How does a small helical protein hold on to a surface where aromatic rings sit among charged side chains? The rings offer nonpolar contact, but every charge buried beside them needs a partner to replace the water it loses. That is the problem posed by this site on the Mini-circle protein from the Terrabacteria group. All structures and effects here come from a prediction model, and real binding may differ.

The target sequence, possibly one domain of the protein, is: MTTERPAPPLTGGEREMLRTFLDFHRATLAMKCDGLSDEDLRRASSPPSTLSLLGLVRHMAEVERTWFRRVINAEDIPLRWSSEGDFQAAYDASSSTRAEAFEAWQAEVEQSRKIEETAESLDVTGYQPRWGEDVSLRLVMLHMIHEYARHNGHADFLREAIDGVTGA

We start from this 67-residue minibinder: SSESDEEDEEAAQELEEAQAEAKSVNEAYQLLQAALAEADKIPDPEQRERRKKKLFRVFRLYEMNHS

Folding the sequences together gives this model.
């Protein structure tokens, strides 16, 4: 969990704006989980959906690992919970805890930041085997923001259904 | 090449229709893998790669719409 959500800049360079907006969303997901027990974090609080807040954290850890480490950085490493036969395994938080999920997610975010910070430009590419295409770091940054924005919308309703907290 | 272009279009459409019935991204990915395995049987490497690029494009659009 971060101690403060960064305010994205209103002007400035593309790279800084993408990085800050991505960090804004990372902080937002952490804030949606604040103050909840492991039981609440595992709860599928918006039926018929099976999504839970903790499942979303685990999923985002896998998305971070996929796009930065496996695609841009070309690391030959397995996913943490998922596989090519089961991309949705990360969402299953039934035997997970805040400690496990946040440790994994924060470790992947740290690696993602390192990879982005050391890249020569937003135009560097990596190969995405699921798409059969090279993709740029620029595309990856946009994709990550898209992923987080969508899932933070899910997190808003999941949280509200648990204890009535809205916003933030 | 005109006839192989039509075959490529038919294969891509068939995959797209099958993926529209999929219940999950996992299932859609498995359909892609099966289609790629069939494409691997094409003897001409240029035709094989053209077919595969079209199949990957279909799945990429599916994943963008369902992830």
């Amino acid at each position: 969990m971060t101690t403060e959500r960064p305010a994205p800049p209103l002007t400035g360079g593309e790279r800084e704006m993408l990085r800050t907006f991505l960090d804004f969303h990372r902080a937002t997901l952490a804030m949606k989980c604040d103050g909840l027990s492991d039981e609440d974090l595992r709860r599928a609080s918006s039926p018929p959906s099976t999504l839970s807040l903790l499942g979303l954290v685990r999923h985002m850890a896998e998305v971070e690992r996929t796009w930065f480490r496996r695609v841009i950085n070309a690391e030959d490493i397995p996913l943490r919970w998922s596989s090519e036969g089961d991309f949705q395994a990360a969402y299953d938080a039934s035997s997970s805890t805040r400690a496990e999920a946040f440790e994994a997610w924060q470790a992947e975010v740290e690696q993602s930041r390192k990879i982005e910070e050391t890249a020569e430009s937003l135009d560097v590419t990596g190969y995405q085997p699921r798409w059969g295409e090279d993709v740029s770091l620029r595309l990856v940054m946009l994709h990550m923001i898209h992923e987080y924005a969508r899932h933070n919308g899910h997190a808003d309703f999941l949280r509200e259904a648990i204890d009535g907290v809205t916003g933030a | 090449s005109s006839e192989s272009d039509e075959e490529d279009e038919e294969a891509a459409q068939e995959l797209e229709e099958a993926q529209a019935e999929a219940k999950s991204v996992n299932e859609a990915y498995q359909l892609l893998q099966a289609a790629l395995a069939e494409a691997d049987k094409i003897p001409d490497p240029e035709q094989r790669e053209r077919r595969k690029k079209k199949l990957f494009r279909v799945f990429r659009l599916y994943e963008m719409n369902h992830s």

The binder's second helix meets the target around Glu84, Asp86 and Phe87. Its third helix lies along the target's Arg130 and Trp131, and its tail reaches Arg150. Each variant is made from the best design so far, the parent sequence, and compared with it.

## Variant 1: F56Y

F56Y, in the third helix, leaves predicted binding about level. Tyrosine rests against the target's Arg130, Trp131 and Gly132 just as phenylalanine does, and its hydroxyl finds no evident partner. We keep the starting design.

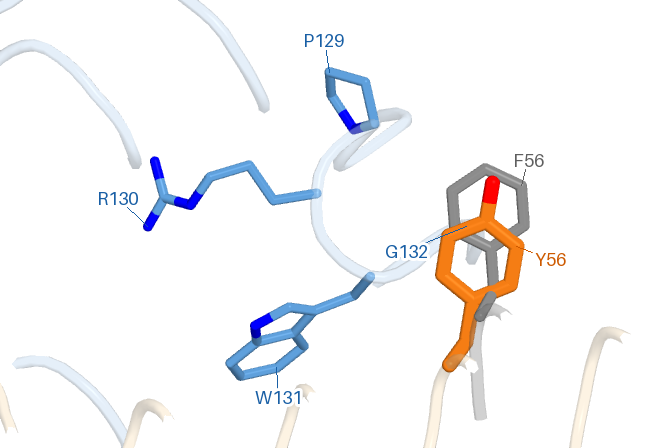
F56Y beside Pro129, Arg130, Trp131 and Gly132, with the old side chain gray, the new one orange and the target's residues blue. Only one of the repeated predictions is pictured each time, with dashes for its possible hydrogen bonds; the discussion ignores those that don't recur across predictions.

## Variant 2: V25I and Y29G

Together, V25I and Y29G are predicted to diminish binding. Val25 only grazes the target's Phe87, while isoleucine leans on Gln88. Tyr29 spans the target's Glu84, Phe87 and Arg130, and glycine gives all of that up. Losing the ring is the likelier cause, especially as glycine also favors helices poorly, but the changes are not separated. Neither is kept.

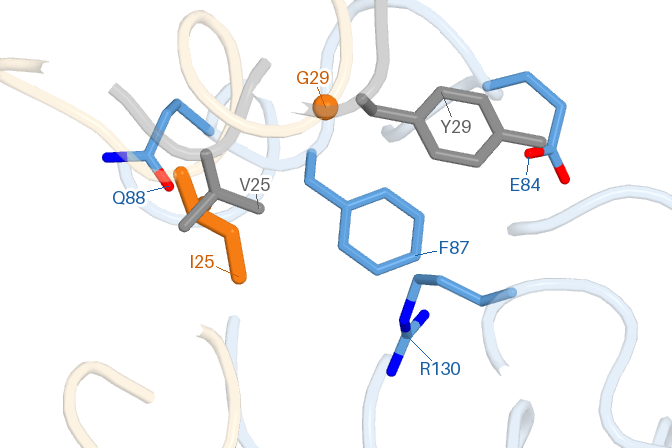
Y29G and V25I near the target's Glu84, Phe87, Gln88 and Arg130.

## Variant 3: F59V

For F59V, the predicted effect is strongly negative. The binder's Phe59, in the third helix, lies against the target's Arg130; with valine, the model cannot place the binder reliably. A short, branched side chain probably cannot replace a broad ring against arginine. Phe59 stays.

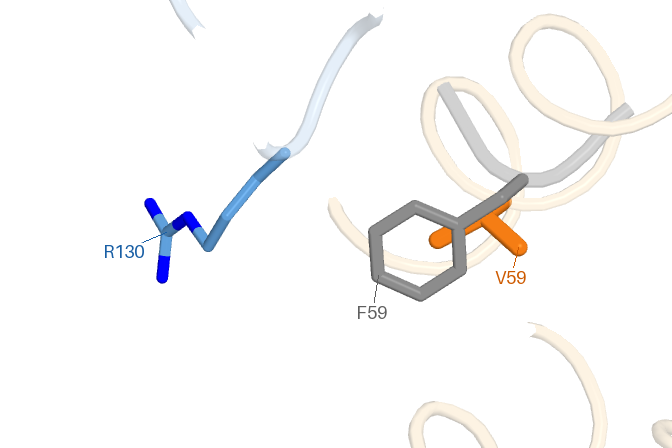
F59V next to the target's Arg130.

## Variant 4: N26A

N26A scores about the same as the parent sequence. Asn26, in the second helix, hydrogen-bonds to the target's Asp86 and the backbone of Phe87. Alanine trades those bonds for nonpolar contact with Phe87, apparently an even exchange. The change is not adopted.

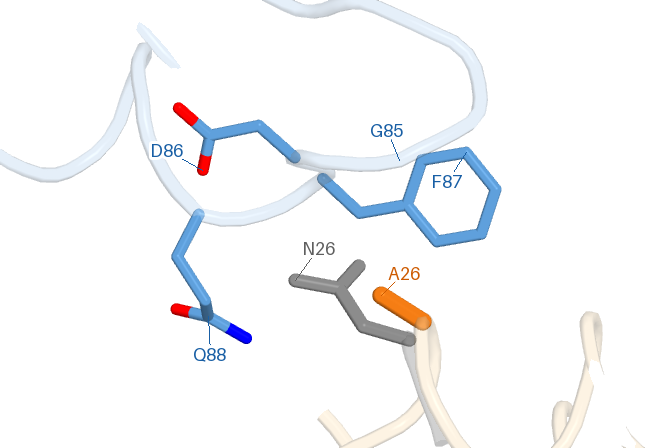
N26A with the target's Gly85, Asp86, Phe87 and Gln88.

## Variant 5: R60E

R60E is predicted to destabilize the complex. Arg60, in the third helix, lies against the target's Trp131, whereas the glutamate variant has no dependable placement. Plausibly, a shorter, negative side chain suits both the indole ring and the target's nearby Glu133 poorly. We retain arginine.

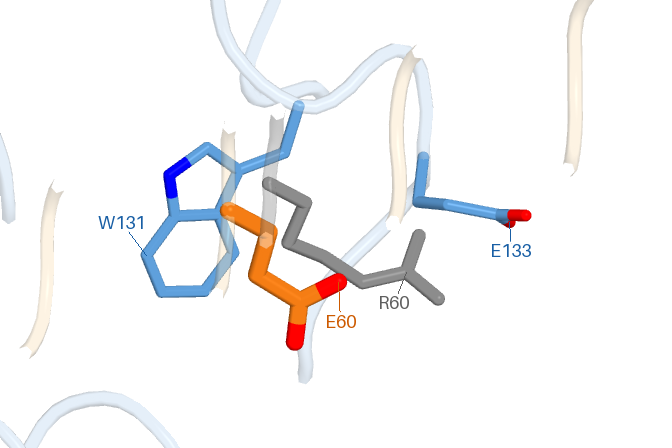
R60E near the target's Trp131 and Glu133.

## Variant 6: N26D and L61V

The pair N26D and L61V is predicted to boost binding. Where asparagine bonds to the target's Asp86 and the Phe87 backbone, aspartate nestles against Gly85 through Phe87 and hydrogen-bonds to the backbone of Asp86, Phe87 and Gln88. Backbone NH groups suit a carboxylate, which may outweigh the like charge of Asp86. Binder position 61 makes no lasting target contact with either residue, though an indirect contribution remains possible. Both changes enter the parent sequence.

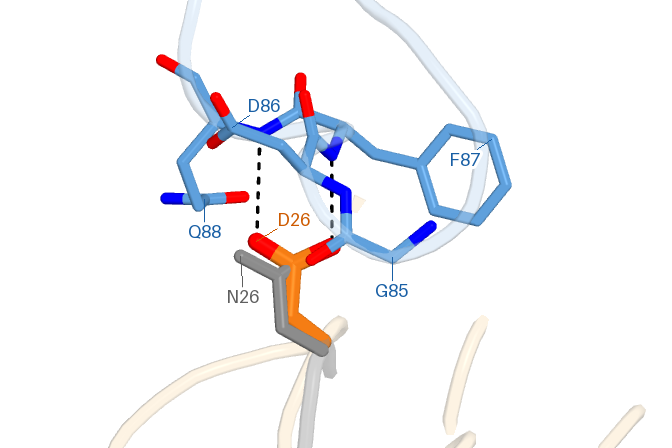
N26D against the target's Gly85, Asp86, Phe87 and Gln88.

## Variant 7: N65A

N65A, near the end of the third helix, is superior by the score. Asn65 hydrogen-bonds through its backbone to the target's Arg150, which alanine here only brushes. Elsewhere, the binder's Phe59 regains contact with Arg130, and Asp26 loses its bond to the target's Asp86 backbone. These contacts do not readily explain the gain; alanine's preference for helices might. We carry it forward.

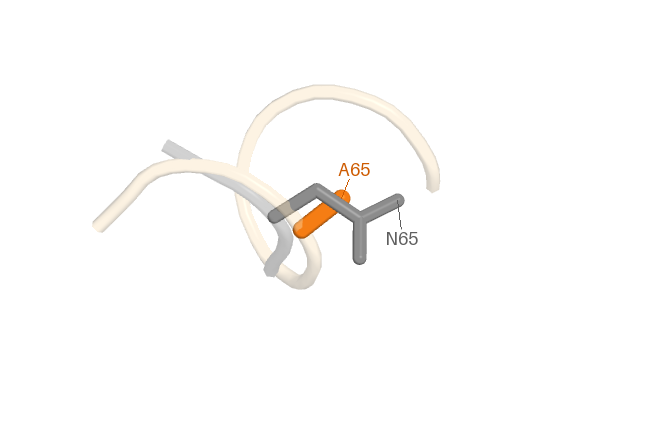
N65A, with no target residue close enough to be drawn.

## Variant 8: K53L, F56R, R60K and E63A

Combining K53L, F56R, R60K and E63A is predicted to diminish binding sharply. In the parent sequence, Lys53 skims the target's Glu133, Phe56 and Arg60 flank Trp131, and Glu63 forms a salt bridge with Arg130 and a hydrogen bond with Trp131. The variant yields no trustworthy complex. Removing an acid and adding an arginine near the target's Arg130 could be costly, but no single change can be blamed. All are dropped.

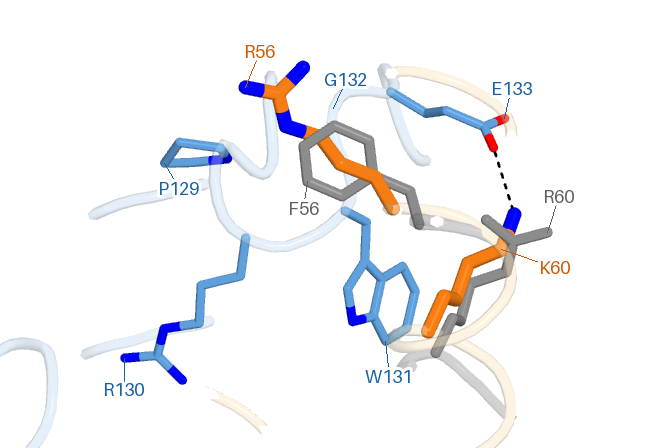
F56R and R60K along the target's Pro129 to Glu133.

## Variant 9: Y29F, K53R, F56A and F59Y

With Y29F, K53R, F56A and F59Y, the design is inferior by the score. Phe29 touches the target's Phe87 and Arg130 but lacks the hydroxyl that bonds to Glu84. Arg53 loses lysine's faint contact with Glu133. Ala56 and Tyr59 make only glancing contacts where the phenylalanines sit firmly against the target's Arg130. The grip seems to loosen in several places at once, and the parent sequence stands.

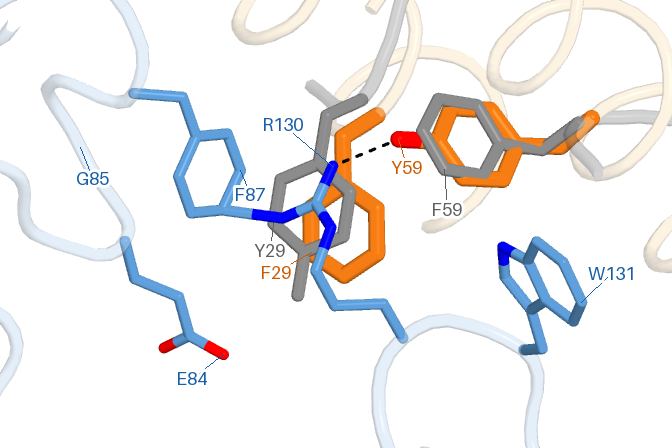
Y29F and F59Y with the target's Glu84, Phe87, Arg130 and Trp131.

## Variant 10: S24N, F56Y, H66N and S67Y

S24N, F56Y, H66N and S67Y together are predicted to stabilize the complex. At the binder's tip, Ser67 hydrogen-bonds to the target's Glu147 and Arg150. Tyrosine instead settles among the target's His59, Phe87 and Tyr91 and bonds to the Phe87 backbone, while its own backbone bonds to His59, Tyr91 and His151. In the loop before the second helix, Asn24 reaches the target's Gln88, which serine does not. Positions 56 and 66 keep their contacts.

Elsewhere, the binder's Val25 meets Phe87, Arg60 pairs with Glu133, and Glu63 draws against Arg130. A ring lodged among aromatic neighbors is an attractive explanation, although this variant does not isolate it. All four changes join the parent sequence.

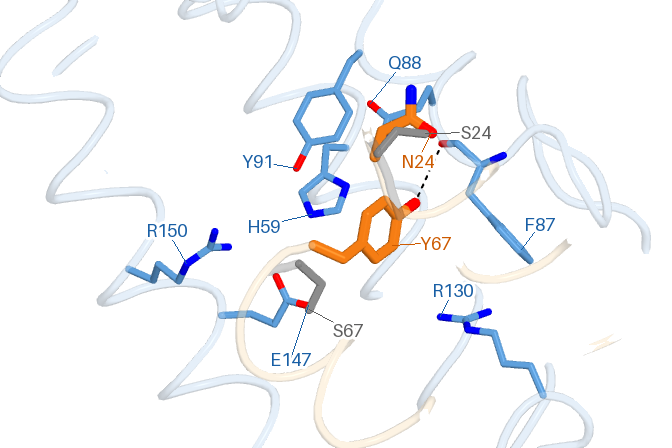
S67Y and S24N with the target's His59, Phe87, Gln88, Tyr91, Glu147 and Arg150.

## Variant 11: R60M and Y67H

The predicted effect of R60M with Y67H is negative. Methionine still touches the target's Trp131 but cannot pair with Glu133. Histidine keeps contact with the target's His59, yet leaves Phe87 and Tyr91 and bonds to Glu147 and Arg150, much as serine does. The binder's Lys53 also loses a salt bridge to Glu133, and Glu63 sits less snugly. The smaller terminal ring may be responsible, though methionine could share the blame. We discard both.

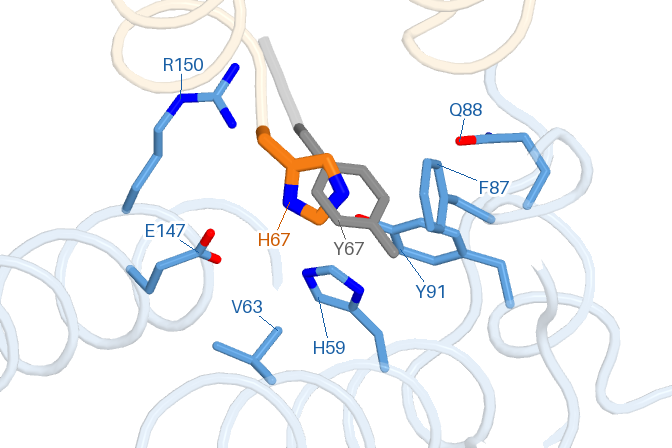
Y67H with the target's His59, Phe87, Tyr91, Glu147 and Arg150.

## Variant 12: Q30N

Q30N makes no appreciable difference to the score. Gln30, in the second helix, has no persistent target contact, and asparagine just skims the target's Gly85. The position looks peripheral, and glutamine remains.

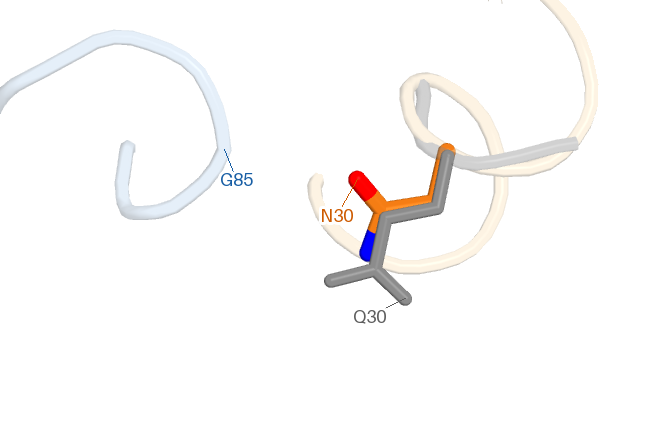
Q30N near the target's Gly85.

## Variant 13: Y29K, Y56Q, R60F and N66D

Y29K, Y56Q, R60F and N66D are predicted to destabilize the complex severely. They remove the binder's rings at 29 and 56, both against the target's Arg130, and the arginine paired with Glu133. They also alter position 66, whose backbone bonds to the target's Arg150. No convincing arrangement emerges, so we cannot inspect new contacts or apportion the loss. None is kept.

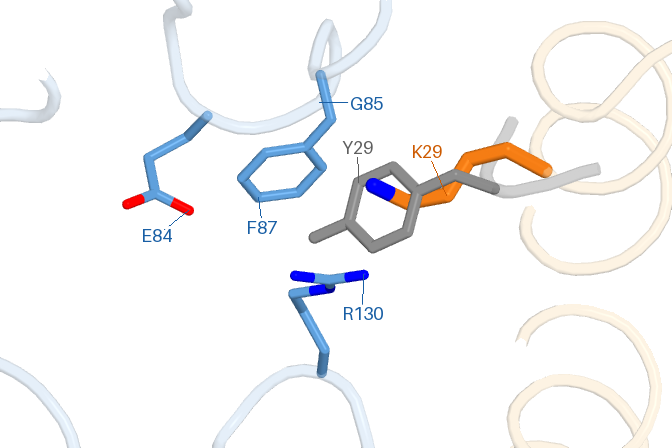
Y29K near the target's Glu84, Gly85, Phe87 and Arg130.

## Variant 14: L32M

Predicted binding holds steady with L32M. Either side chain, extending from the second helix, only grazes the target's Arg130. The binder's Arg60 loses its salt bridge to Glu133 without evident cost, which suggests that pairing is dispensable. Leucine stays.

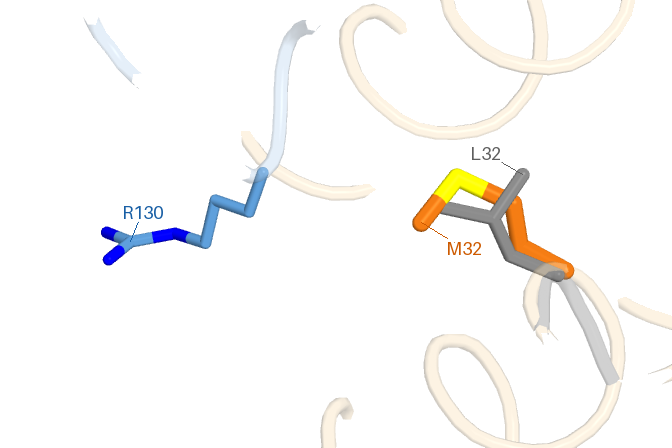
L32M beside the target's Arg130.

## Variant 15: A65M

For A65M, the predicted effect is neutral. In the current parent sequence, the Ala65 backbone hydrogen-bonds to the target's Arg150; methionine makes only light contact with His146 and Arg150. Extra length seems to buy nothing, and we keep alanine.

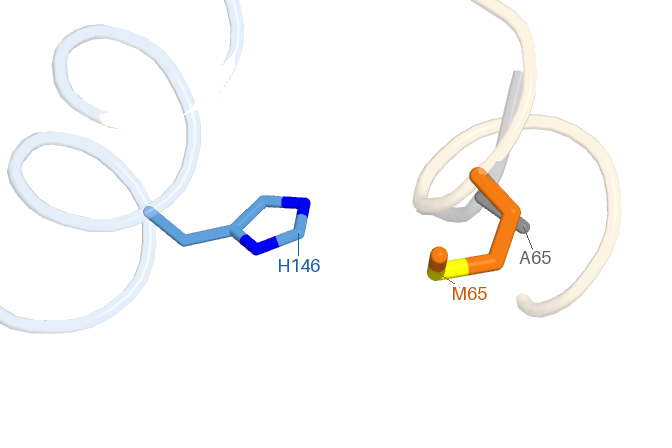
A65M near the target's His146.

## Variant 16: S2G and Y56F

S2G with Y56F is roughly equal by the score. Position 2, in the first helix, stays clear of the target. Phenylalanine reproduces tyrosine's contacts with the target's Arg130, Trp131 and Gly132, again suggesting that the hydroxyl matters little. The parent sequence is unchanged.

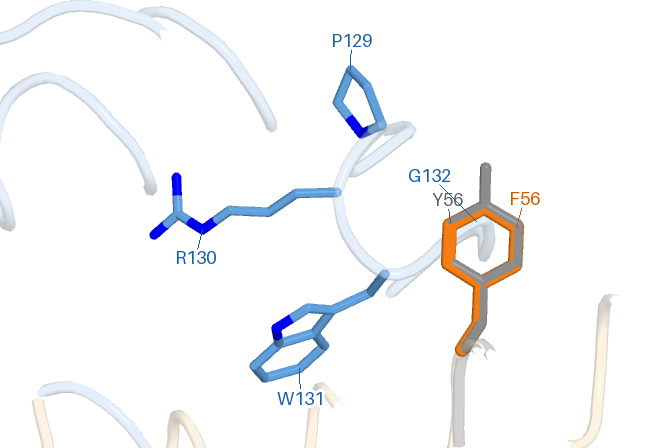
Y56F against the target's Pro129, Arg130, Trp131 and Gly132.

## Variant 17: V25S

V25S is predicted neither to boost nor to diminish binding. Serine exchanges valine's contact with the target's Phe87 for a hydrogen bond to Gln88. The binder's Tyr29, Arg60 and Glu63 each shed a contact too, so the new bond may compensate, or those contacts may be minor. Valine is retained.

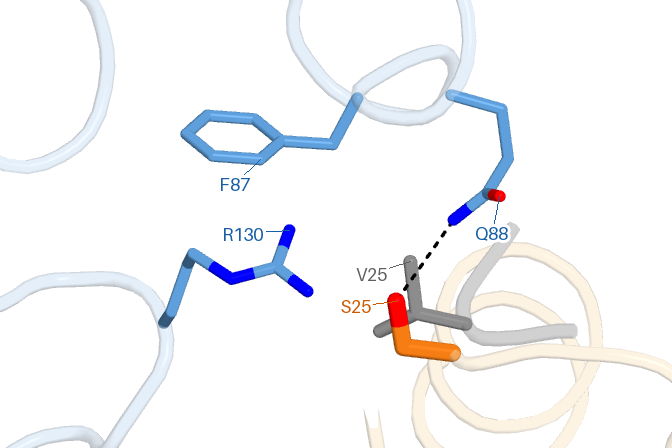
V25S with the target's Phe87, Gln88 and Arg130.

## Variant 18: D26L, K53P, E63P and Y67N

The variant carrying D26L, K53P, E63P and Y67N is far inferior by the score. It removes Asp26's bonds to the target backbone, the salt bridges from Lys53 and Glu63 to the target's Glu133 and Arg130, and the terminal ring. The prolines probably disrupt the third helix as well. The model finds no credible placement, and we reject the set without singling out a culprit.

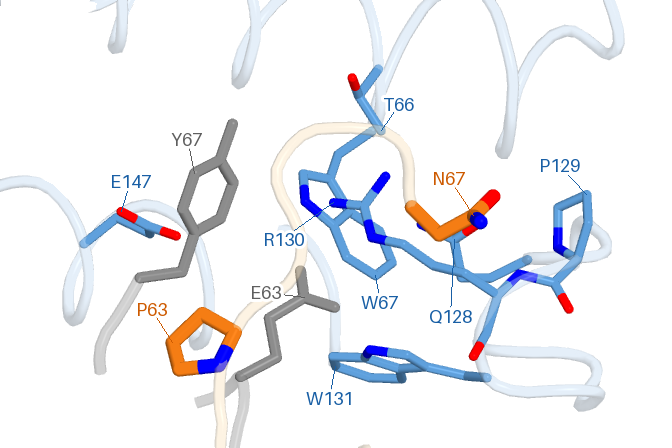
Y67N and E63P, with the variant laid onto the earlier design's pose, near the target's Trp67, Arg130, Trp131 and Glu147.

## Variant 19: M64I

M64I leaves the predicted stability of the complex about where it is. Both residues touch the target's Trp131 and bond through their backbone to His146. Isoleucine adds contact with His146, while the binder's Arg60 loses its bridge to Glu133. Either nonpolar side chain appears to serve, and methionine stays.

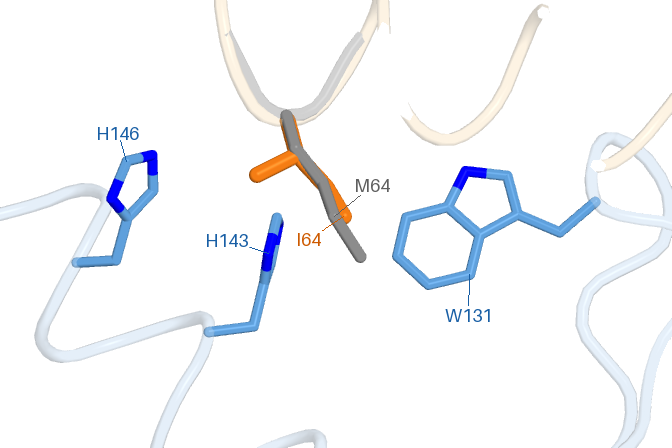
M64I among the target's Trp131, His143 and His146.

## What this target asks of a binder

The best design overall is variant 10, carrying S24N, N26D, F56Y, L61V, N65A, H66N and S67Y. It is far superior to the start by the score, and its interface is predicted with confidence.

Its sequence is: SSESDEEDEEAAQELEEAQAEAKNVDEAYQLLQAALAEADKIPDPEQRERRKKKLYRVFRVYEMANY

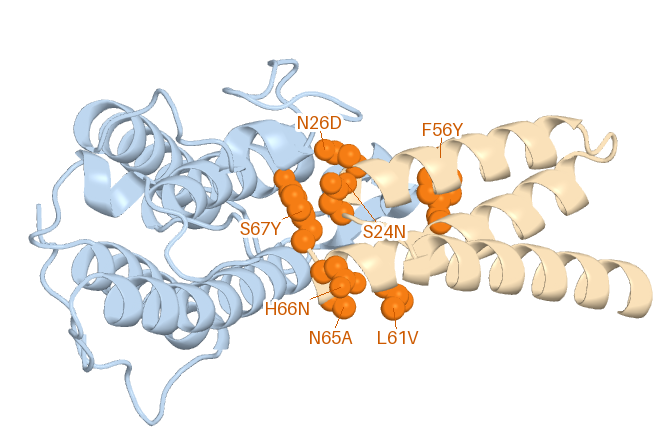
The whole final complex, with the target pale blue, the binder pale orange and the side chains that differ from the start as orange spheres.

The predictions favor aromatic rings around the target's Arg130 and Trp131: phenylalanine at binder position 59, either phenylalanine or tyrosine at 56, and tyrosine at 29, which also bonds to Glu84. Beside them, the best design has Glu63 pairing with the target's Arg130, and Arg60 and a nonpolar residue at 64 against Trp131.

They also favor aspartate at binder position 26, facing the target's backbone at Phe87 and Gln88, and tyrosine at 67, among the target's His59, Phe87 and Tyr91. Both arrive with other changes, so their individual worth is inferred. At 65, alanine is preferred to asparagine, and methionine does about as well. Positions 25, 30 and 32 tolerate the single substitutions tried.

The clearest things to avoid are valine at binder position 59 and glutamate at 60. The combined variants further caution against stripping the rings from 29, 56 or 67, removing the acid at 63, or putting proline in the third helix.